# Changing a nanobody against ribosomal protein bS6

The surface this nanobody covers is a stretch of β-sheet and its neighbouring loops, where hydrophobic side chains lie among charged ones. It belongs to small ribosomal subunit protein bS6 from a Halanaerobiaceae bacterium. Every structure and outcome here comes from computer prediction, and none has been measured at the bench.

Target: MTRLYETAFVLRPDLEEEARDALLERIKGIITDNQGEIVEVDVWGNKKLAYEINKYDTGFYVIMTFKGGTALVKELERNFRILDGVLRSLVINKEG

Starting nanobody: EVQLVESGGGLVQAGGSLRLSCVASGIRINYNAMAWYRQPPGNERDWVATIFDMFIRYADSVKGRFTVSRDNAKNTLYLQMNSLEPEDTATYYCWDAKDAIWGQGTLVTVSS

Predicted complex (target, then binder):
Amino acid sequence: MTRLYETAFVLRPDLEEEARDALLERIKGIITDNQGEIVEVDVWGNKKLAYEINKYDTGFYVIMTFKGGTALVKELERNFRILDGVLRSLVINKEG
Amino acid sequence: EVQLVESGGGLVQAGGSLRLSCVASGIRINYNAMAWYRQPPGNERDWVATIFDMFIRYADSVKGRFTVSRDNAKNTLYLQMNSLEPEDTATYYCWDAKDAIWGQGTLVTVSS
Repeated sequence: MTRLYETAFVLRPDLEEEARDALLERIKGIITDNQGEIVEVDVWGNKKLAYEINKYDTGFYVIMTFKGGTALVKELERNFRILDGVLRSLVINKEG
Repeated sequence: EVQLVESGGGLVQAGGSLRLSCVASGIRINYNAMAWYRQPPGNERDWVATIFDMFIRYADSVKGRFTVSRDNAKNTLYLQMNSLEPEDTATYYCWDAKDAIWGQGTLVTVSS
């Protein structure tokens, strides 16, 4: 069953633009490779974190809206936990 | 052990206001992404609002009427609900994204 999701994730602020773009494309690829559809990508850029993570006090925020199933969400969450450049992540089911 | 306890629900007439509370233990709410969901009677759980550092988002149906906030000293998440409509009738849940933990819920009934 396909539902509308929103993910907010925070990338290391010290990634060079090329490395950051590659990481962003990898995250998009997880969605499309798992029968998902990206609806919107909203790049917020560097923002202050609520607390330090690995000595970073800022992070590069990206918000994506996508459609997909629960299997895609589990795979996306799994990848967020292992990808070195991802400091924080959140996936919200916007349709319950 | 992470626990979330919602309170503040009740019966209110349309146009009225309520403030829901979600008291957390076992986590610090300012370290975690938190959300409010609601489950109308006989329906699936719907997303209401998210607070994640400076990222605050609302469902279109509640935007401008509901405000999420937190009190870090009390480790409490709030949902201020104004201009309530009968369609807002639901059990409201707070959610901790890191641990995937739900509270028990608090019932809001909006009468016409």

Numbering runs sequentially along each chain and follows no antibody scheme. At the start, the binder's CDR2 loop lies across the target's A8, W44, Y61, I63, R88 and L90, while CDR1 meets the target's Y51. Each new design is compared with the working design, the best so far, which is initially this starting nanobody. All changes are in the binder.

## D53K and F55H

Q: What happens when CDR2 takes D53K and F55H together?

A: The pair is expected to hurt greatly and is dropped. Binder D53 forms a salt bridge with the target's R88, and F55 rests on the target's A8, W44 and I63. The variant has no reliable pose. Lysine may repel the arginine, and histidine may be too polar for that patch, but their effects cannot be separated.

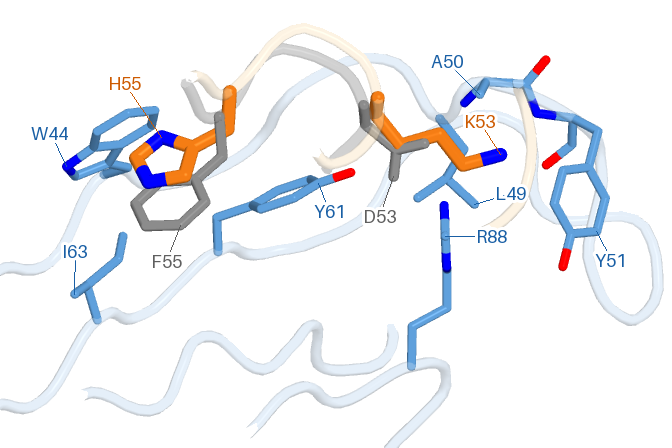
D53K and F55H laid onto the earlier pose near target W44, Y61, I63 and R88, with old side chains gray, new ones orange and target residues blue. The close-ups each come from a single predicted structure, whose polar contacts are dashed; a bond that most other predictions lack is treated as absent in the text.

## D53E and F55W

Q: How do D53E and F55W fare, keeping the acid and the aromatic character?

A: They are expected to hurt, so the working design stands. Again the pose is uncertain. Either larger side chain might fit poorly, glutamate beside the target's Y61 and R88 or tryptophan beside its W44 and I63.

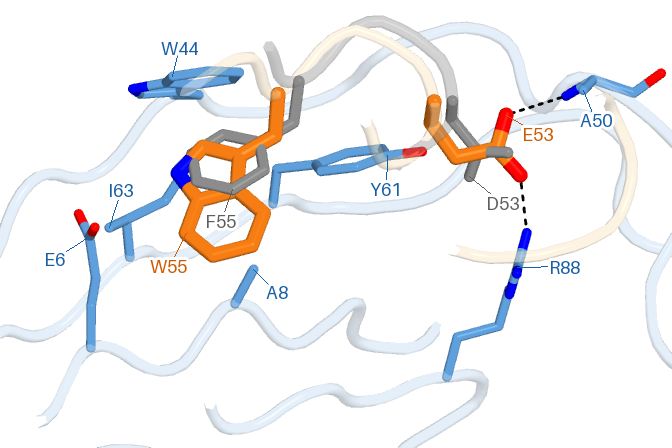
D53E and F55W near target W44, Y61, I63 and R88.

## A97Y

Q: What does A97Y do in CDR3?

A: This change is expected to help and is kept. Alanine only grazes the target's L90, whereas tyrosine lies against both L90 and I92. The ring probably covers hydrophobic surface that a methyl group cannot reach.

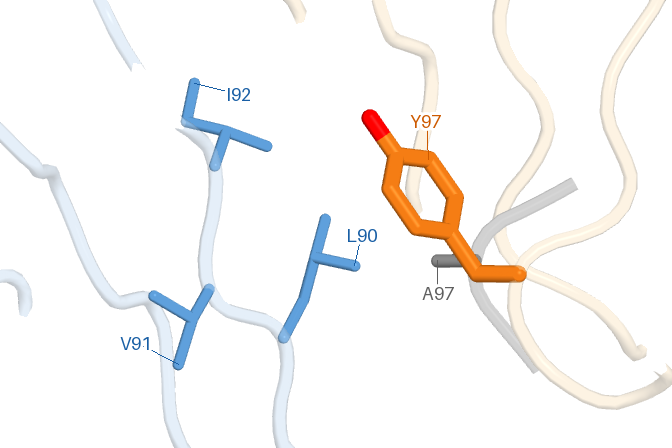
A97Y beside target L90, V91 and I92.

## F55Y

Q: Does the extra hydroxyl of F55Y matter in CDR2?

A: It is expected to help, and Y55 joins the working design. The ring retains phenylalanine's contacts with the target's E6, A8, W44, I63, L90 and I92, and the hydroxyl adds a hydrogen bond to E6. The likely gain is a polar bond at no cost in packing.

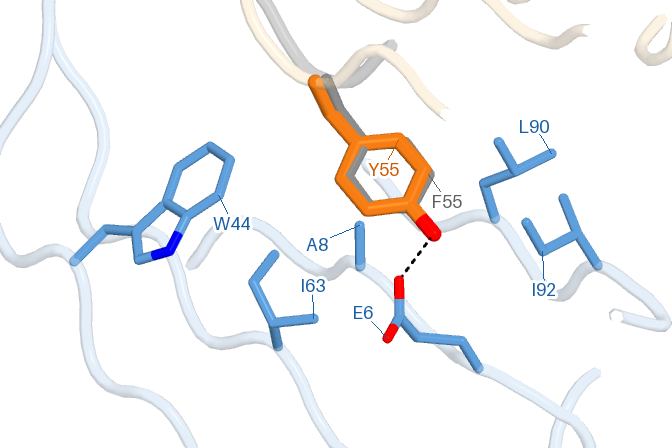
F55Y among target E6, A8, W44, I63, L90 and I92.

## Y97H

Q: What follows from Y97H, a smaller ring in CDR3?

A: Histidine is expected to hurt, so tyrosine stays. Of the target's L90 and I92, the new ring touches only L90, suggesting that covering both matters.

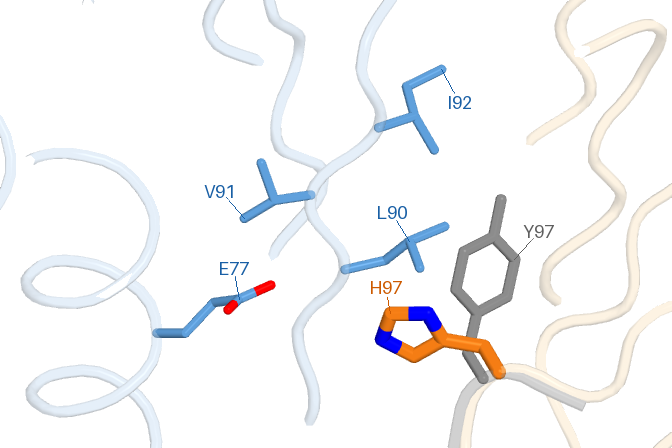
Y97H near target E77, L90 and I92.

## N30Y and D53P

Q: How does N30Y in CDR1 combine with D53P in CDR2?

A: Together they are expected to hurt badly, and neither is retained. Where N30 hardly makes contact, Y30 hydrogen bonds to the target's backbone at A50 and Y51. Proline, however, gives up D53's salt bridge to target R88 and its packing on A50 and Y61, leaving a backbone hydrogen bond to Y61. Those losses may outweigh the gains, though neither change is tested alone.

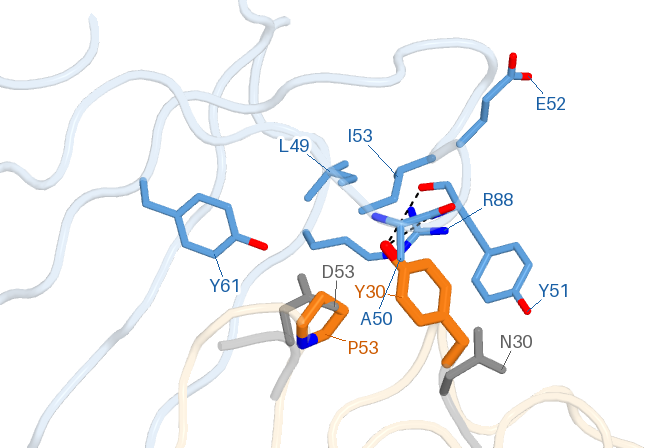
N30Y and D53P near target A50, Y51, Y61 and R88.

## F52G

Q: What is the effect of F52G, which removes a CDR2 side chain?

A: It is expected to hurt severely and is discarded. Phenylalanine sits against the target's A8, R88, S89 and L90, while glycine holds no lasting contact. This probably leaves a gap in the interface and may also loosen the loop.

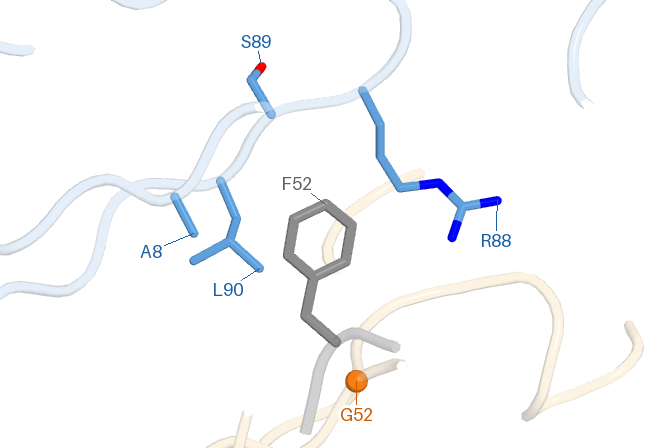
F52G beside target A8, R88, S89 and L90.

## Y97K

Q: How does a positive charge, Y97K, do in CDR3?

A: Lysine is expected to hurt, and Y97 remains. It forms a salt bridge with the target's E77 and still touches L90 but, like histidine, misses I92. The charge pair apparently cannot repay the lost packing.

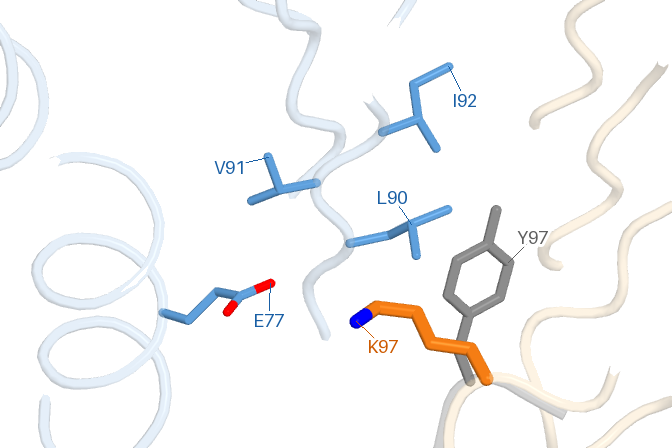
Y97K near target E77, L90 and I92.

## M54I

Q: What comes of M54I, one hydrophobic residue for another in CDR2?

A: The swap is expected to help and is carried forward. Both side chains touch the target's W44, K47 and Y61, and binder D53 actually loses its salt bridge to target R88, so the contacts do not explain the gain. Isoleucine's lower flexibility may contribute.

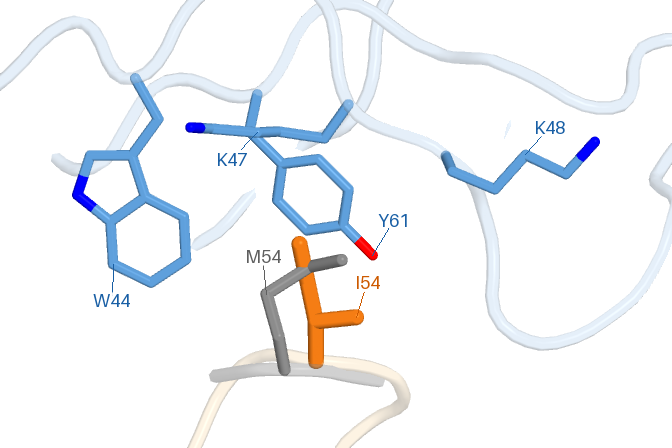
M54I beside target W44, K47 and Y61.

## N30V and K98D

Q: What about N30V in CDR1 with K98D in CDR3?

A: These changes are expected to help, and both enter the working design. Asparagine merely brushes the target's Y51, while valine nestles against A50 and Y51. K98 has no stable partner, while aspartate forms a salt bridge with the target's R88. Either or both could account for the gain.

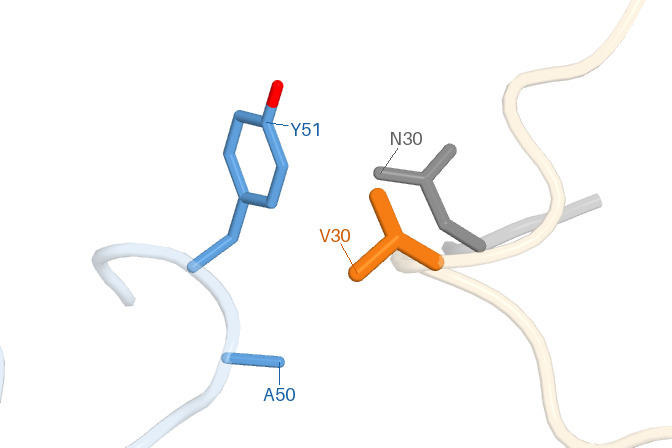
N30V beside target A50 and Y51.

## Y31E and F52L

Q: What happens when Y31E in CDR1 and F52L in CDR2 remove two rings?

A: The combination is expected to help and is adopted. Like tyrosine, E31 touches the target's Y51 and bonds through its own backbone to R88, and it adds a backbone hydrogen bond to Y51. L52 gives up the target's A8 and S89 but holds R88 and L90, so a ring seems unnecessary there. Credit belongs to the pair.

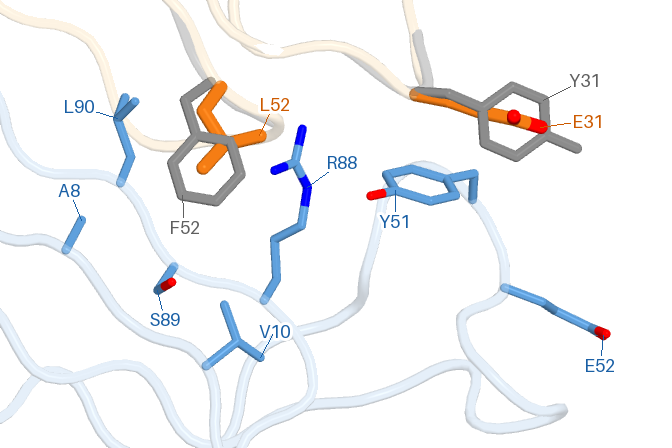
Y31E and F52L near target A8, Y51, R88 and L90.

## Y55V

Q: How does the smaller, branched side chain of Y55V fare in CDR2?

A: Valine is expected to hurt and is set aside. It touches the target's W44, Y61 and I63 but loses A8, L90, I92 and the hydrogen bond to E6. It is probably too short to span the patch.

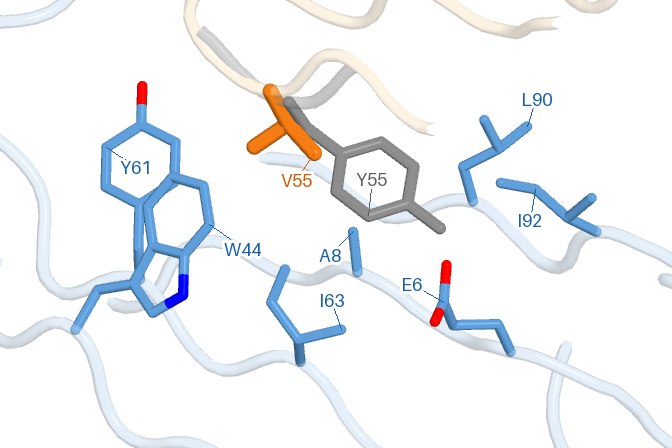
Y55V among target E6, W44, Y61, I63, L90 and I92.

## T50M

Q: What does a longer side chain, T50M, bring to CDR2?

A: It is expected to hurt, so threonine stays. Methionine adds the target's L90 to the existing contact with I92. Elsewhere, binder Y97 gains hydrogen bonds, while binder W47 and D53 lose packing on target K94 and Y61 respectively. The extra bulk may shift the binder, but these mixed changes give no clear explanation.

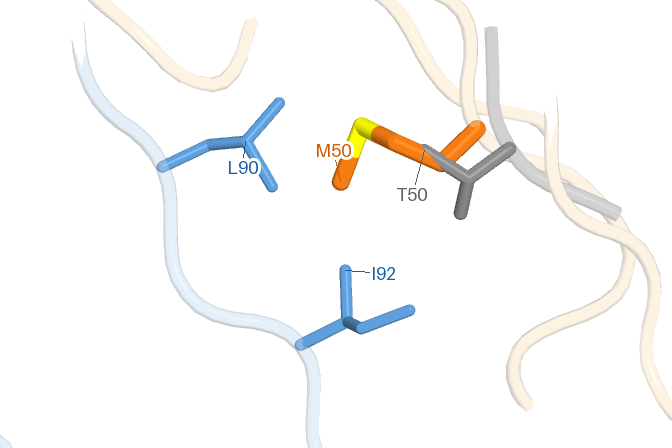
T50M beside target L90 and I92.

## D98Q

Q: Does removing a CDR3 charge with D98Q make a difference?

A: It is expected to leave binding about the same, and the working design keeps D98. Glutamine trades the salt bridge with target R88 for packing against that arginine and a hydrogen bond to the target's S89 backbone. Binder E31 also shifts from target Y51 toward E52, I53 and N54. The new contacts seem to balance the old.

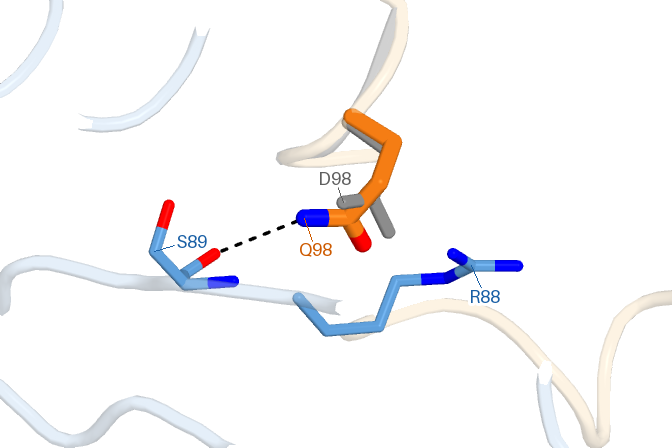
D98Q near target R88 and S89, with the old binder laid onto the new pose.

## D98S

Q: And what of D98S at the same position?

A: Serine is expected to hurt and is not kept. The salt bridge to target R88 disappears with no steady contact in its place. Given the glutamine result, engaging R88 seems to matter more than the charge itself.

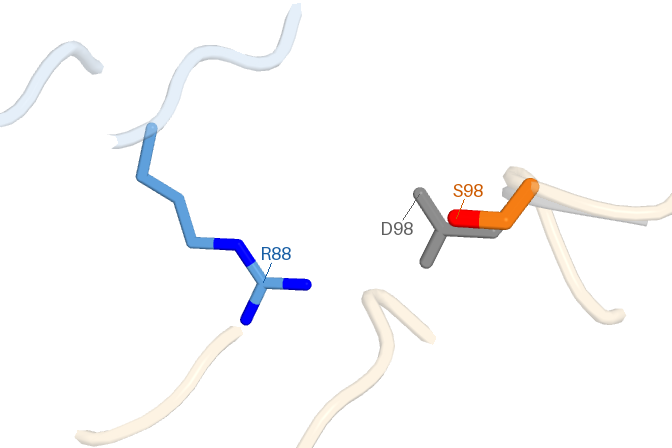
D98S near target R88.

## V30L and Y55K

Q: What results from V30L in CDR1 with Y55K in CDR2?

A: The two are expected to hurt a great deal and are dropped. Leucine keeps the target's Y51 but loses A50. Lysine keeps only the target's W44 and I63, forming no salt bridge with E6. A charge on this hydrophobic patch is a plausible cost, though leucine may share the blame.

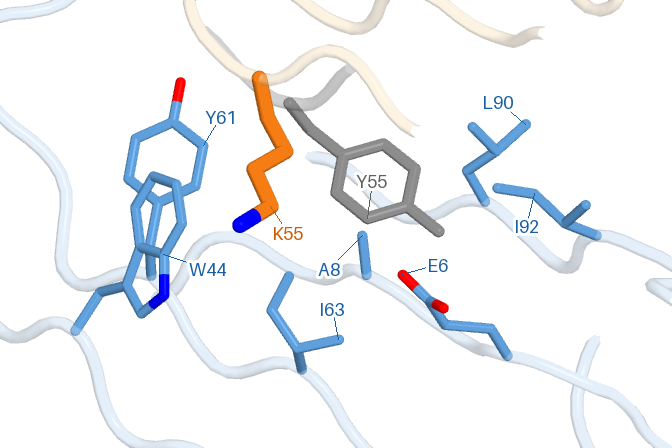
Y55K among target E6, A8, W44, I63, L90 and I92.

## N32V and Y55D

Q: How does N32V in CDR1 go with Y55D in CDR2?

A: This design is expected to hurt binding sharply, and the working design is unchanged. Binder position 32 has only a glancing contact with target R88, before and after. Aspartate retains just the target's W44 from tyrosine's broad footprint and may repel E6. That points toward Y55D, without clearing N32V.

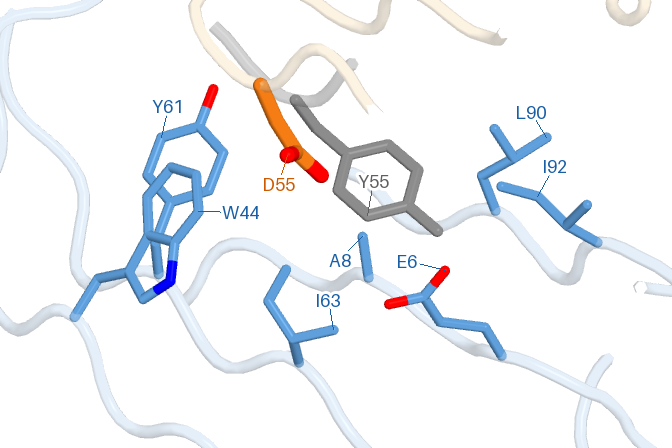
Y55D among target E6, A8, W44, I63, L90 and I92.

## E31D and L52I

Q: What do two conservative changes, E31D in CDR1 and L52I in CDR2, do?

A: They are expected to hurt greatly, and neither is taken up. D31 keeps its backbone bond to target R88 but loses both packing and hydrogen bonding with Y51. Isoleucine touches the target's R88 and L90, as leucine does. The shorter acid or the different branching may disturb the fit, and the contacts hardly explain so large a drop.

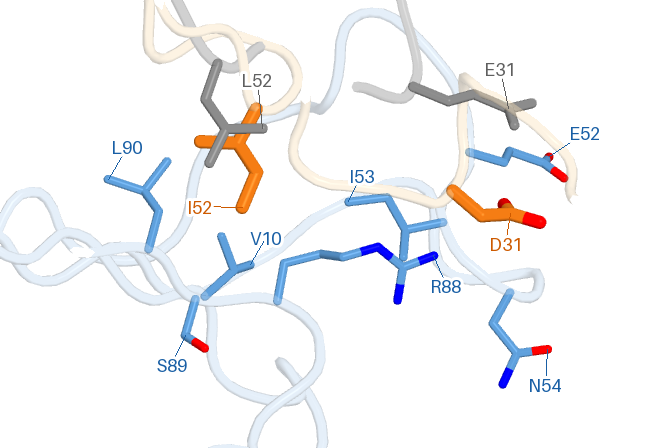
E31D and L52I near target V10, E52, R88 and L90.

## What this target wants from a binder

The best design carries N30V, Y31E, F52L, M54I, F55Y, A97Y and K98D. It is predicted to bind far better than the starting nanobody, with a confidently modelled interface.

Final nanobody: EVQLVESGGGLVQAGGSLRLSCVASGIRIVENAMAWYRQPPGNERDWVATILDIYIRYADSVKGRFTVSRDNAKNTLYLQMNSLEPEDTATYYCWDYDDAIWGQGTLVTVSS

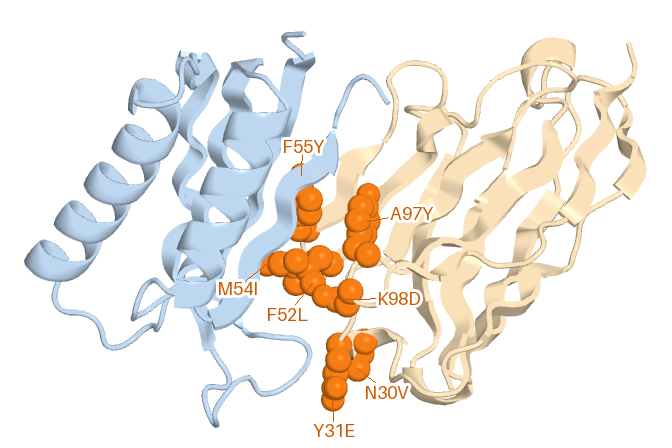
The final complex, with the target pale blue, the binder pale orange and side chains that differ from the start as orange spheres.

The predictions favor hydrophobic coverage of the target's sheet, edged with polar bonds. Tyrosine suits binder position 55, spanning the target's W44, I63, L90 and I92 while bonding to E6. A second tyrosine at binder position 97 covers L90 and I92. Binder position 52 needs hydrophobic bulk against target R88 and L90, with leucine in the best design, and position 54 prefers isoleucine to methionine beside target W44 and Y61.

Around this core, the favored design places V30 and E31 against the target's Y51 loop and bonds D53 to the target's A50 and Y61, although these positions are only ever changed in pairs. Binder position 98 does well with aspartate or glutamine reaching target R88. Binder W47 and R57, never varied, meet the target's K94 and G96 and its E6, respectively.

The predictions argue against glycine at binder position 52, small or charged residues at 55, methionine at 50, serine at 98, and anything at 97 that leaves the target's I92 untouched by that side chain. Every design that replaces D53 also fares worse. A new salt bridge or an extra contact is not enough in itself when existing packing is lost.